User: An aspartate interrupts a largely hydrophobic strand, next to a helix, in a DUF3718 domain-containing protein from Vibrio. How does a nanobody meet that site?

Target: MKRTFAYLLSILCALPIYAGQTKSNLTIEHLRVRKSVAYIKFSECSYYSRVYLNSEYEKLMYSVATAAALANKRVSVEFNGDDCSKKELELVYIDVLTV

Starting nanobody: QVQLVESGGGPVEAGGSLRLSCAASGRTSSRFFRAWFRQAPGKEREFLSVLLVAFGTSSIADSVKGRFTMSRDPAKITVYLQMNGLKPEDTAVYYCAAVRFISVRKDGVRVDVYDWGQGTQVTVSS

This is the structural model for those sequences.
Amino acid sequence: MKRTFAYLLSILCALPIYAGQTKSNLTIEHLRVRKSVAYIKFSECSYYSRVYLNSEYEKLMYSVATAAALANKRVSVEFNGDDCSKKELELVYIDVLTV
Amino acid sequence: QVQLVESGGGPVEAGGSLRLSCAASGRTSSRFFRAWFRQAPGKEREFLSVLLVAFGTSSIADSVKGRFTMSRDPAKITVYLQMNGLKPEDTAVYYCAAVRFISVRKDGVRVDVYDWGQGTQVTVSS
């Protein structure tokens, strides 16, 4: 008796791809770094956002956020979730206009 | 207005190394990000790398990762592109660029350029 097909279909359906929420013109209020994770508080969000510092792109994303904060530049981001007003979310990308 | 001057190009044998320099002059916003591009004959300009000058954090395009690295001097005026293991397909004009916009994503970095250097020729002989 083999139920492998139904099990694989269930796994596929149980792993939703979150439709990321994009927010523009965010102000960085606070930045905090722990051993391998950075937290960014946007004034427009109720919760801190996270950047795990495991890859080159994540480290660059945090460095870009830090530079934007120090230069008083606003940023646009995508969250790996739907609402930074309700829970802590990981950042998917960051955009910065330097001029 | 930004003035960017590349130097350090020239002929080099396959397997060799070169270090390109990009000096920025004038009072410019190019101090936030500097990028390297290259253009081979008959091809579009190809993004190679970007550096956040203040912190020295960089991203290198997959096509040259492991061979090329980007850095800057302590005064943060000059940025460098170290090119190792050069191949004939690396033959191109190499451009320094001032970045107007940067997008940092998992699949790579995208930059929009508002000013280019004059370029420096790199010619890799087989």

Advisor: The binder's CDR3 pairs with the strand around that aspartate, D95, while CDR1 and CDR2 lie against the helix. Numbering is sequential along each chain. Every structure and binding outcome here comes from computation, with no experiment behind it.

User: Take V99->M + S103->Q in the binder's CDR3. V99 has a backbone hydrogen bond to target T98, and S103 hydrogen-bonds to D95.

Advisor: This mutant is a poorer predicted binder than the start. Both bonds survive and Q103 also lies against target Y93, so the contacts leave the loss unexplained.

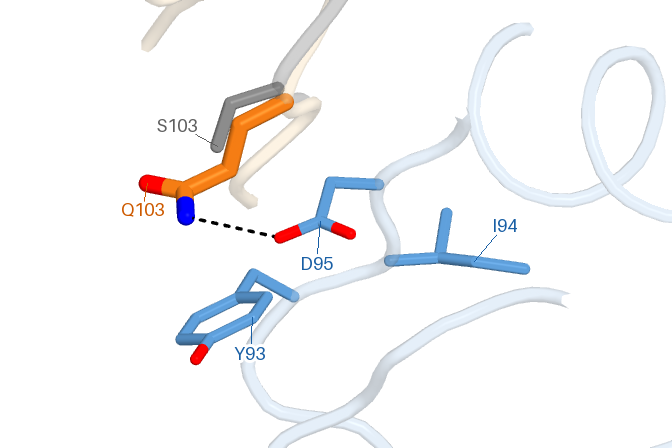
S103->Q beside target Y93, I94 and D95, with the old side chain gray, the new one orange and the target blue. Only one of the repeated predictions is pictured each time, with dashes for its possible hydrogen bonds; a bond that most other predictions lack is treated as absent in the text.

User: What about F55->L + F101->G + S103->D? CDR2's F55 covers target S63, T66 and A67, F101 rests on D95 and L97, and S103 bonds to D95.

Advisor: The predicted loss is large, and no reliable pose emerges. Glycine removes a ring, and D103 may repel target D95, but neither effect is isolated.

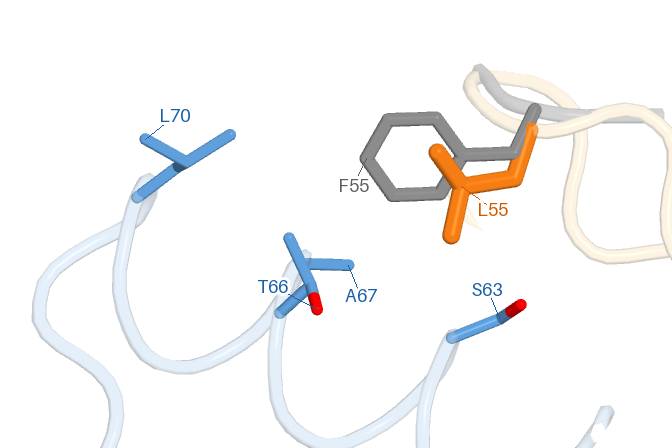
F55->L overlaid on the earlier pose, near target S63, T66 and A67.

User: And F33->G + F101->W? CDR1's F33 contacts target V64 and T98, and F101 contacts D95 and L97.

Advisor: It scores far below the start. The pose shifts, G33 only grazes T98, and W101 keeps just L97. Removing the ring at 33 may leave a gap between helix and strand.

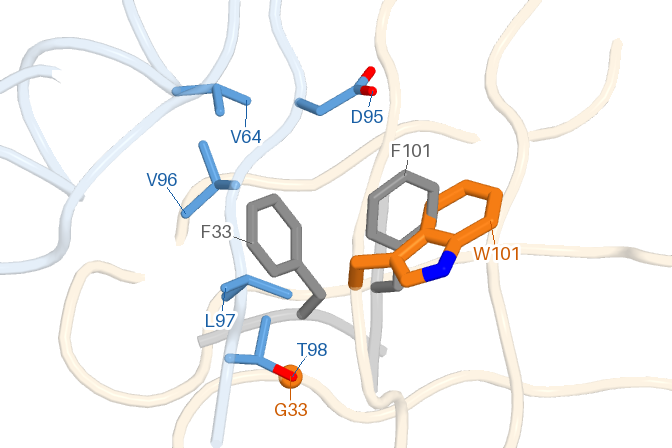
F33->G + F101->W with target V64, D95, L97 and T98.

User: How does F33->R + F55->S + Y114->H fare? F33 reaches target V64 and T98, F55 lies on the helix, and CDR3's Y114 brushes target V99.

Advisor: It is predicted to weaken binding sharply. The pose is uncertain, though a charge at 33 plausibly suits the hydrophobic V64 poorly.

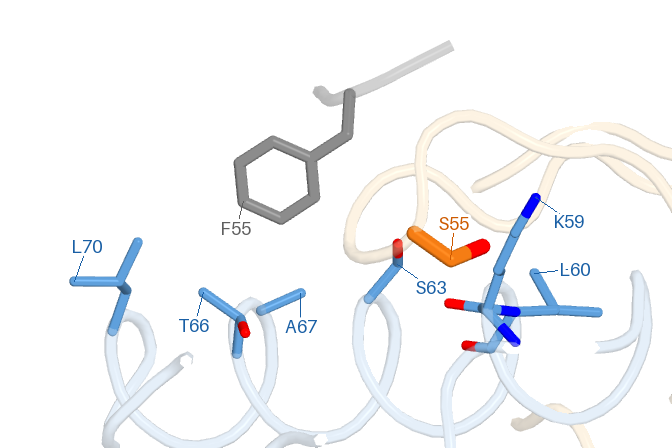
F55->S overlaid on the earlier pose, near target S63, T66 and A67.

User: Consider F32->G + F55->W + I102->R. CDR1's F32 rests on target A71, F55 on the helix, and I102 pairs with the backbone of V96.

Advisor: This is a much poorer predicted binder, lacking a dependable pose. Losing the side chain at 32 or putting charge near target V96 could each contribute.

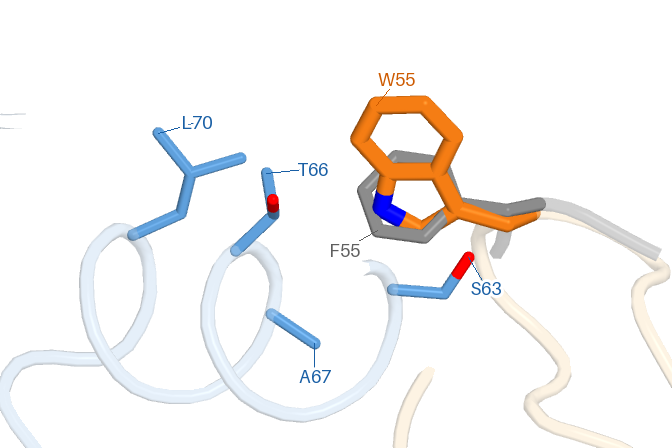
F55->W overlaid on the earlier pose, near target S63, T66 and A67.

User: What of L52->F + R100->P? CDR2's L52 touches target S63 and A67, while R100 bonds to T98 through its backbone and contacts target V99.

Advisor: The pair is predicted to be very harmful, and the placement is unreliable. Proline has no amide hydrogen, so it may break the strand pairing, and F52 may crowd the helix.

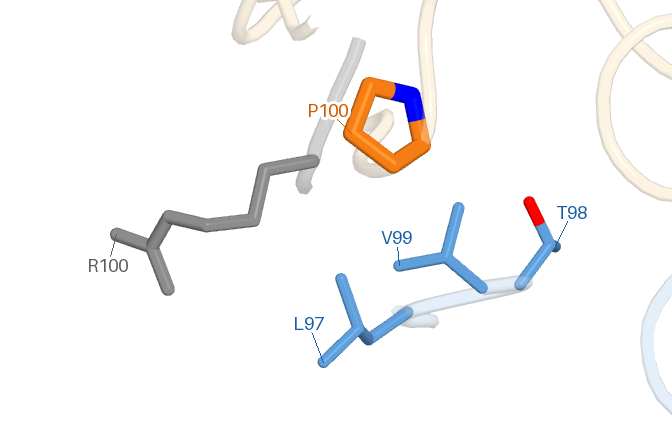
R100->P with target L97, T98 and V99.

User: And L52->V + F55->Y + S103->D? The first two share target S63 and A67, and S103 bonds to D95.

Advisor: It falls far below the start in predicted binding, with no trustworthy pose. D103 has now appeared in two large losses, which fits repulsion by D95 without proving it.

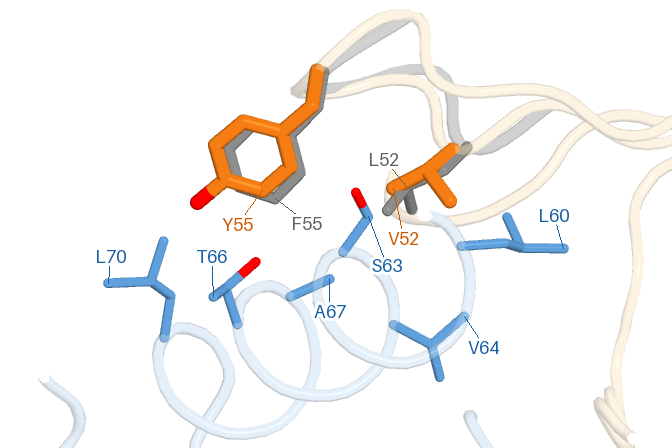
L52->V + F55->Y near target S63, V64, T66 and A67.

User: What does F33->T + F55->N + S103->N do? These replace contacts with target V64 and T98, the helix around T66, and D95.

Advisor: It brings a predicted loss. In a shifted pose, N55 hydrogen-bonds to target S63 and T66, and N103 to the backbone of I94. Those bonds apparently do not repay T33 losing V64 and binder K65 losing its salt bridge to E56.

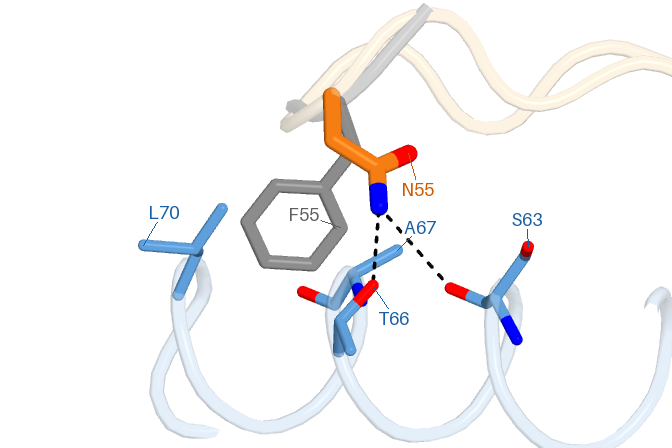
F55->N near target S63, T66 and A67, with the old binder overlaid on the new pose.

User: How about R100->K + K106->P + Y114->S? R100 pairs with target T98, CDR3's K106 lies on Y57, and Y114 skims target V99.

Advisor: The set is predicted to be harmless, about level with the start, which remains the running best. K100 keeps the backbone bonds, P106 touches both Y57 and V92, and S114 has no stable contact. Small effects might cancel.

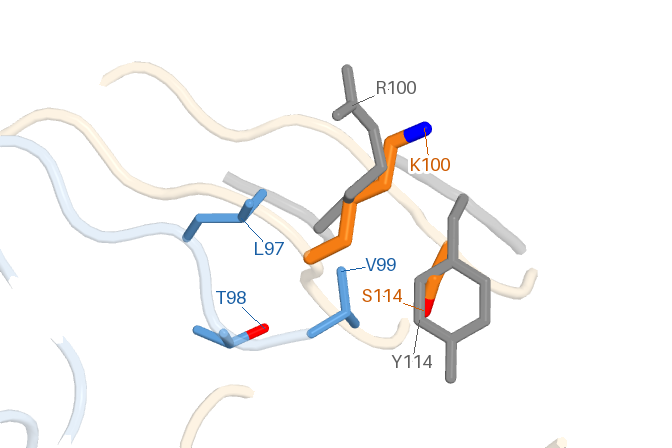
R100->K + Y114->S with target L97, T98 and V99.

User: And F55->D + K106->P? F55 covers target S63, T66 and A67, and K106 touches Y57.

Advisor: This is a predicted gain and becomes the running best, so both changes carry forward. D55 hydrogen-bonds to S63, and P106 again adds V92. A polar group may suit the helix's hydroxyls, and proline may stiffen the loop, but the credit cannot be divided.

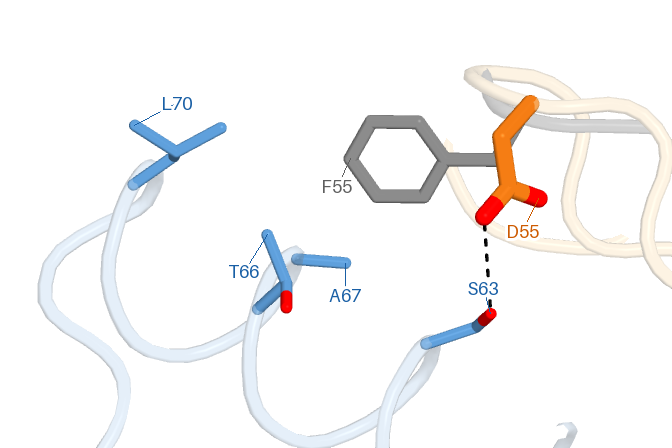
F55->D beside target S63, T66 and A67.

User: On that design, what about F32->I + F101->T + R105->K? F32 now touches target A71, K73 and T98, and F101 touches D95 and L97. CDR3's R105 lies on Y93 and forms a salt bridge with D95.

Advisor: It scores far below the running best. I32 keeps its contacts, but T101 only grazes the strand and K105 loses the salt bridge. A looser grip around target D95 is the likely cause.

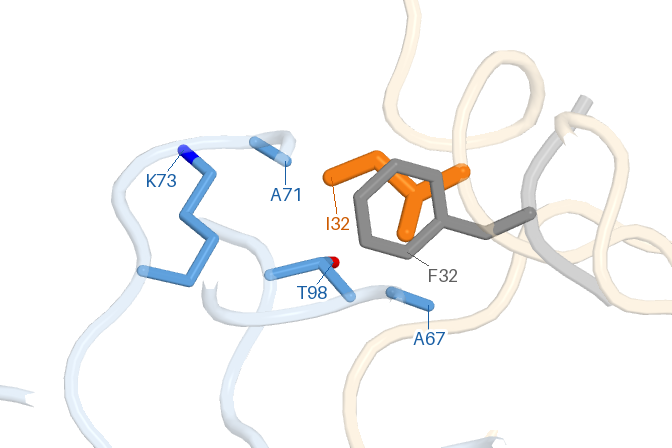
F32->I with target A71, K73 and T98.

User: And R105->T + Y114->I? R105 engages target Y93 and D95, while Y114 hardly meets target V99.

Advisor: These are predicted to weaken binding. T105 retains Y93 but cannot form the salt bridge, and I114 stays marginal, which points to the missing charge pair.

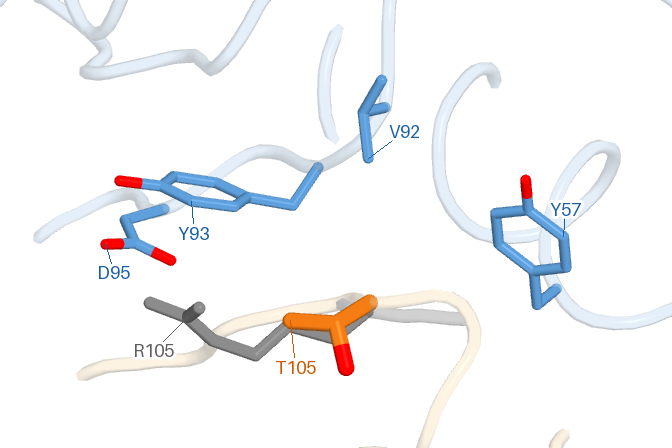
R105->T with target Y93 and D95.

User: What of R105->V + V109->M? R105 has those same partners, and CDR3's V109 grazes target L60.

Advisor: The predicted loss is large, with no credible pose. Valine cannot pair with D95 either, though methionine's share is unknown.

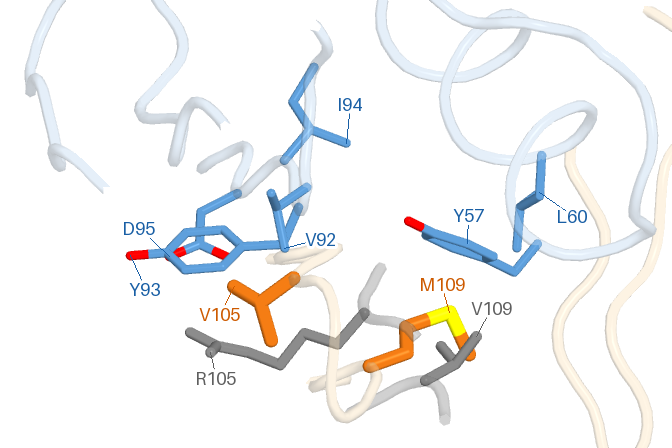
R105->V + V109->M overlaid on the earlier pose, near target L60, Y93 and D95.

User: Take F32->L + A54->S + R100->K. F32 contacts target A71, K73 and T98, CDR2's A54 has no lasting contact, and R100 pairs with T98.

Advisor: This is a better predicted binder, and the running best takes all three changes. L32 keeps A71 and T98, S54 brushes A67, and K100 preserves the pairing. The contacts do not explain the gain, and binder D55 even loses its bond to S63.

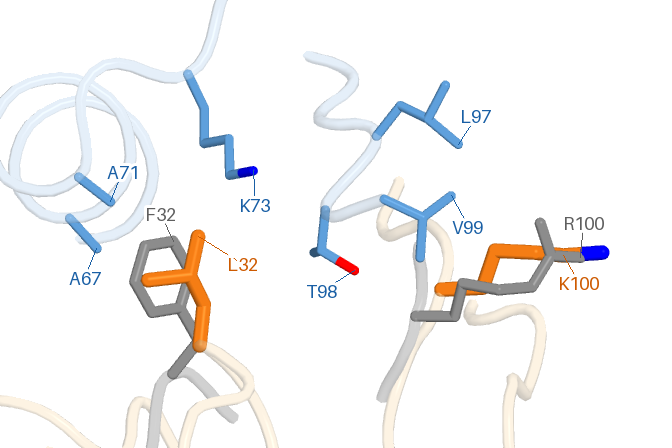
F32->L + R100->K with target A71, K73, T98 and V99.

User: And I102->L + Y114->L? I102 touches target V64 and V96 and pairs with the latter's backbone, while Y114 now rests on target V99.

Advisor: The pair is predicted to be helpful and joins the running best. L102 keeps V64 and the backbone bond, L114 keeps V99, and binder F33 gains V96. Leucine's shape may let these hydrophobic neighbors settle better.

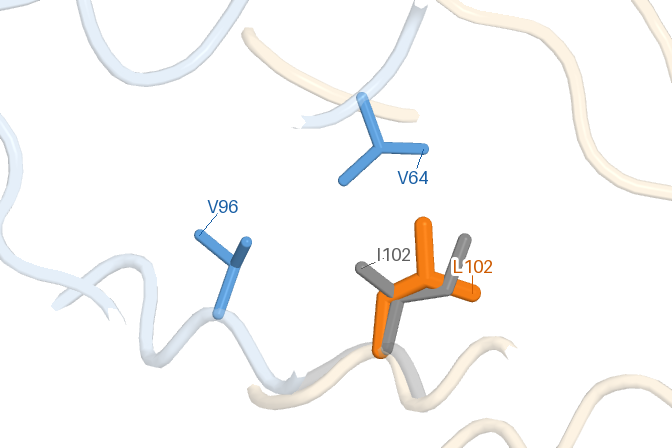
I102->L with target V64 and V96.

User: How does L32->G + L102->I fare? L32 touches target A71 and T98, and L102 touches V64 and pairs with V96.

Advisor: It scores far below the running best. G32 has no stable contact, while I102 keeps both interactions. Since earlier designs accommodate isoleucine, the emptied position 32 is the likelier cause.

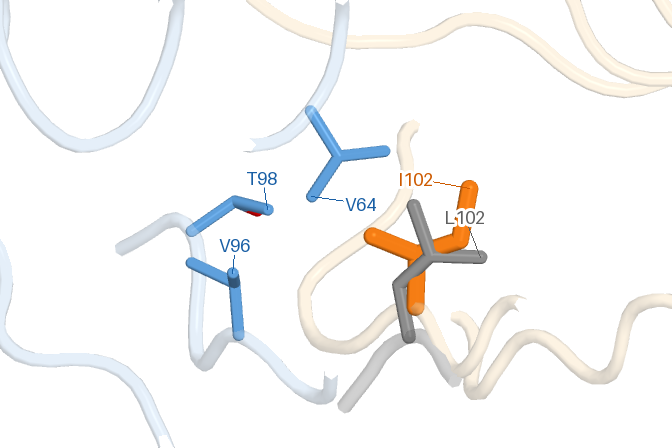
L102->I with target V64, V96 and T98.

User: And L32->F + L102->S, replacing those same contacts?

Advisor: Binding is predicted to weaken greatly. The nanobody adopts a different pose, with F32 on target F5 and S102 disengaged. The start also has F32, so suspicion falls on the small, polar serine.

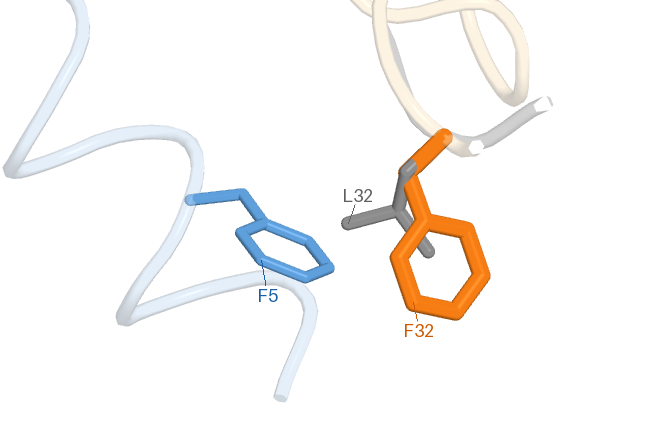
L32->F near target F5, with the old binder overlaid on the new pose.

User: What about L102->R + R105->L? L102 sits against target V64, and R105 engages Y93 and D95.

Advisor: This is a far poorer predicted binder, without a reliable pose. It presumably puts charge on a hydrophobic surface while removing the partner of D95.

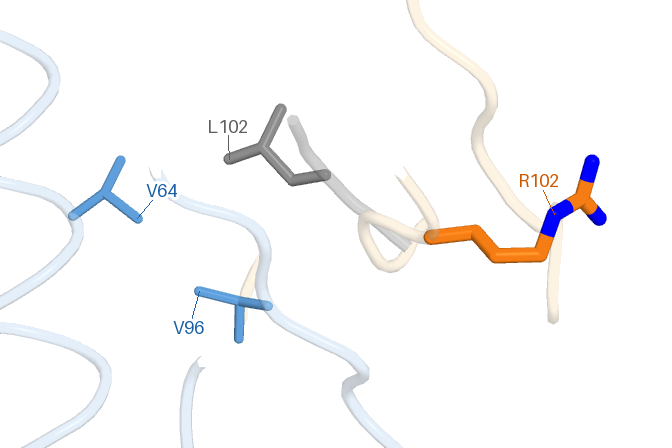
L102->R overlaid on the earlier pose, near target V64 and V96.

User: And P106->G + G108->N + L114->S? P106 rests on target Y57 and V92, CDR3's G108 has no regular partner, and L114 touches target V99.

Advisor: They are predicted to be very harmful. All three new residues merely skim the target, and binder L102 and V104 lose V64 and I94, respectively. A more flexible, less hydrophobic CDR3 may seat poorly.

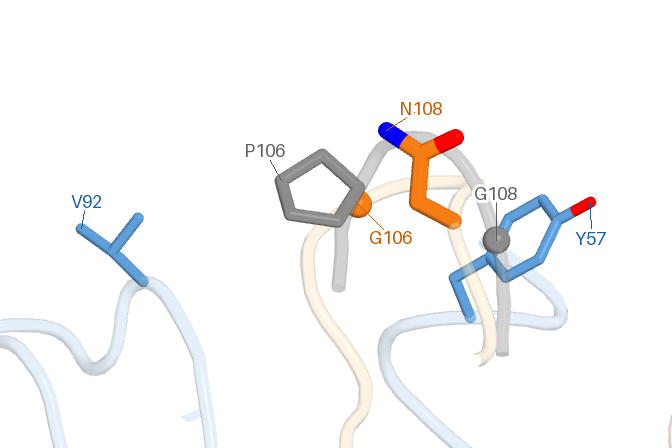
P106->G + G108->N with target Y57 and V92.

User: Which design comes out best overall?

Advisor: The one carrying F32->L + A54->S + F55->D + R100->K + I102->L + K106->P + Y114->L. It scores far above the start, with a confidently predicted interface.

Final nanobody: QVQLVESGGGPVEAGGSLRLSCAASGRTSSRLFRAWFRQAPGKEREFLSVLLVSDGTSSIADSVKGRFTMSRDPAKITVYLQMNGLKPEDTAVYYCAAVKFLSVRPDGVRVDVLDWGQGTQVTVSS

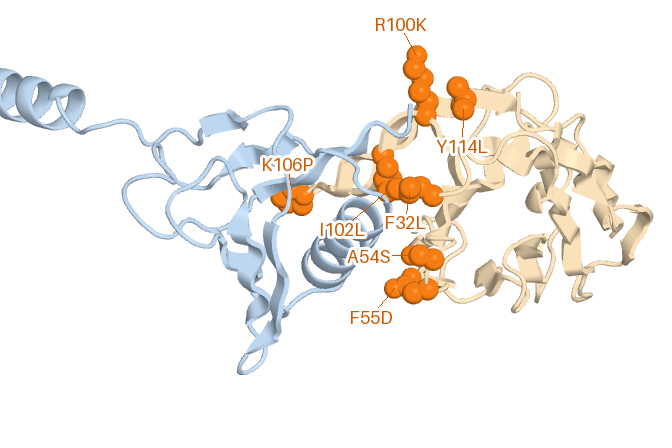
The final complex, with the target pale blue, the binder pale orange and the changed side chains as orange spheres.

User: So what does this target want from a binder?

Advisor: The predictions favor a CDR3 whose backbone at 100, 102 and 104 pairs with target T98, V96 and I94. They favor hydrophobic side chains around it: L32 on target A71, F33 and L102 in the patch formed by V64 and V96, F101 on L97, P106 on Y57 and V92, and L114 on target V99. Binder V104, never varied, also reaches L60 and M61. Target D95 is best served by S103 and R105, while position 100 accepts lysine or arginine and 55 needs no ring.

Because the changes come in groups, individual preferences remain inferences. The predictions argue against glycine at 32, small or charged residues at 33, proline at 100, shrinking 101, polar residues at 102, aspartate at 103, and giving up the arginine at 105.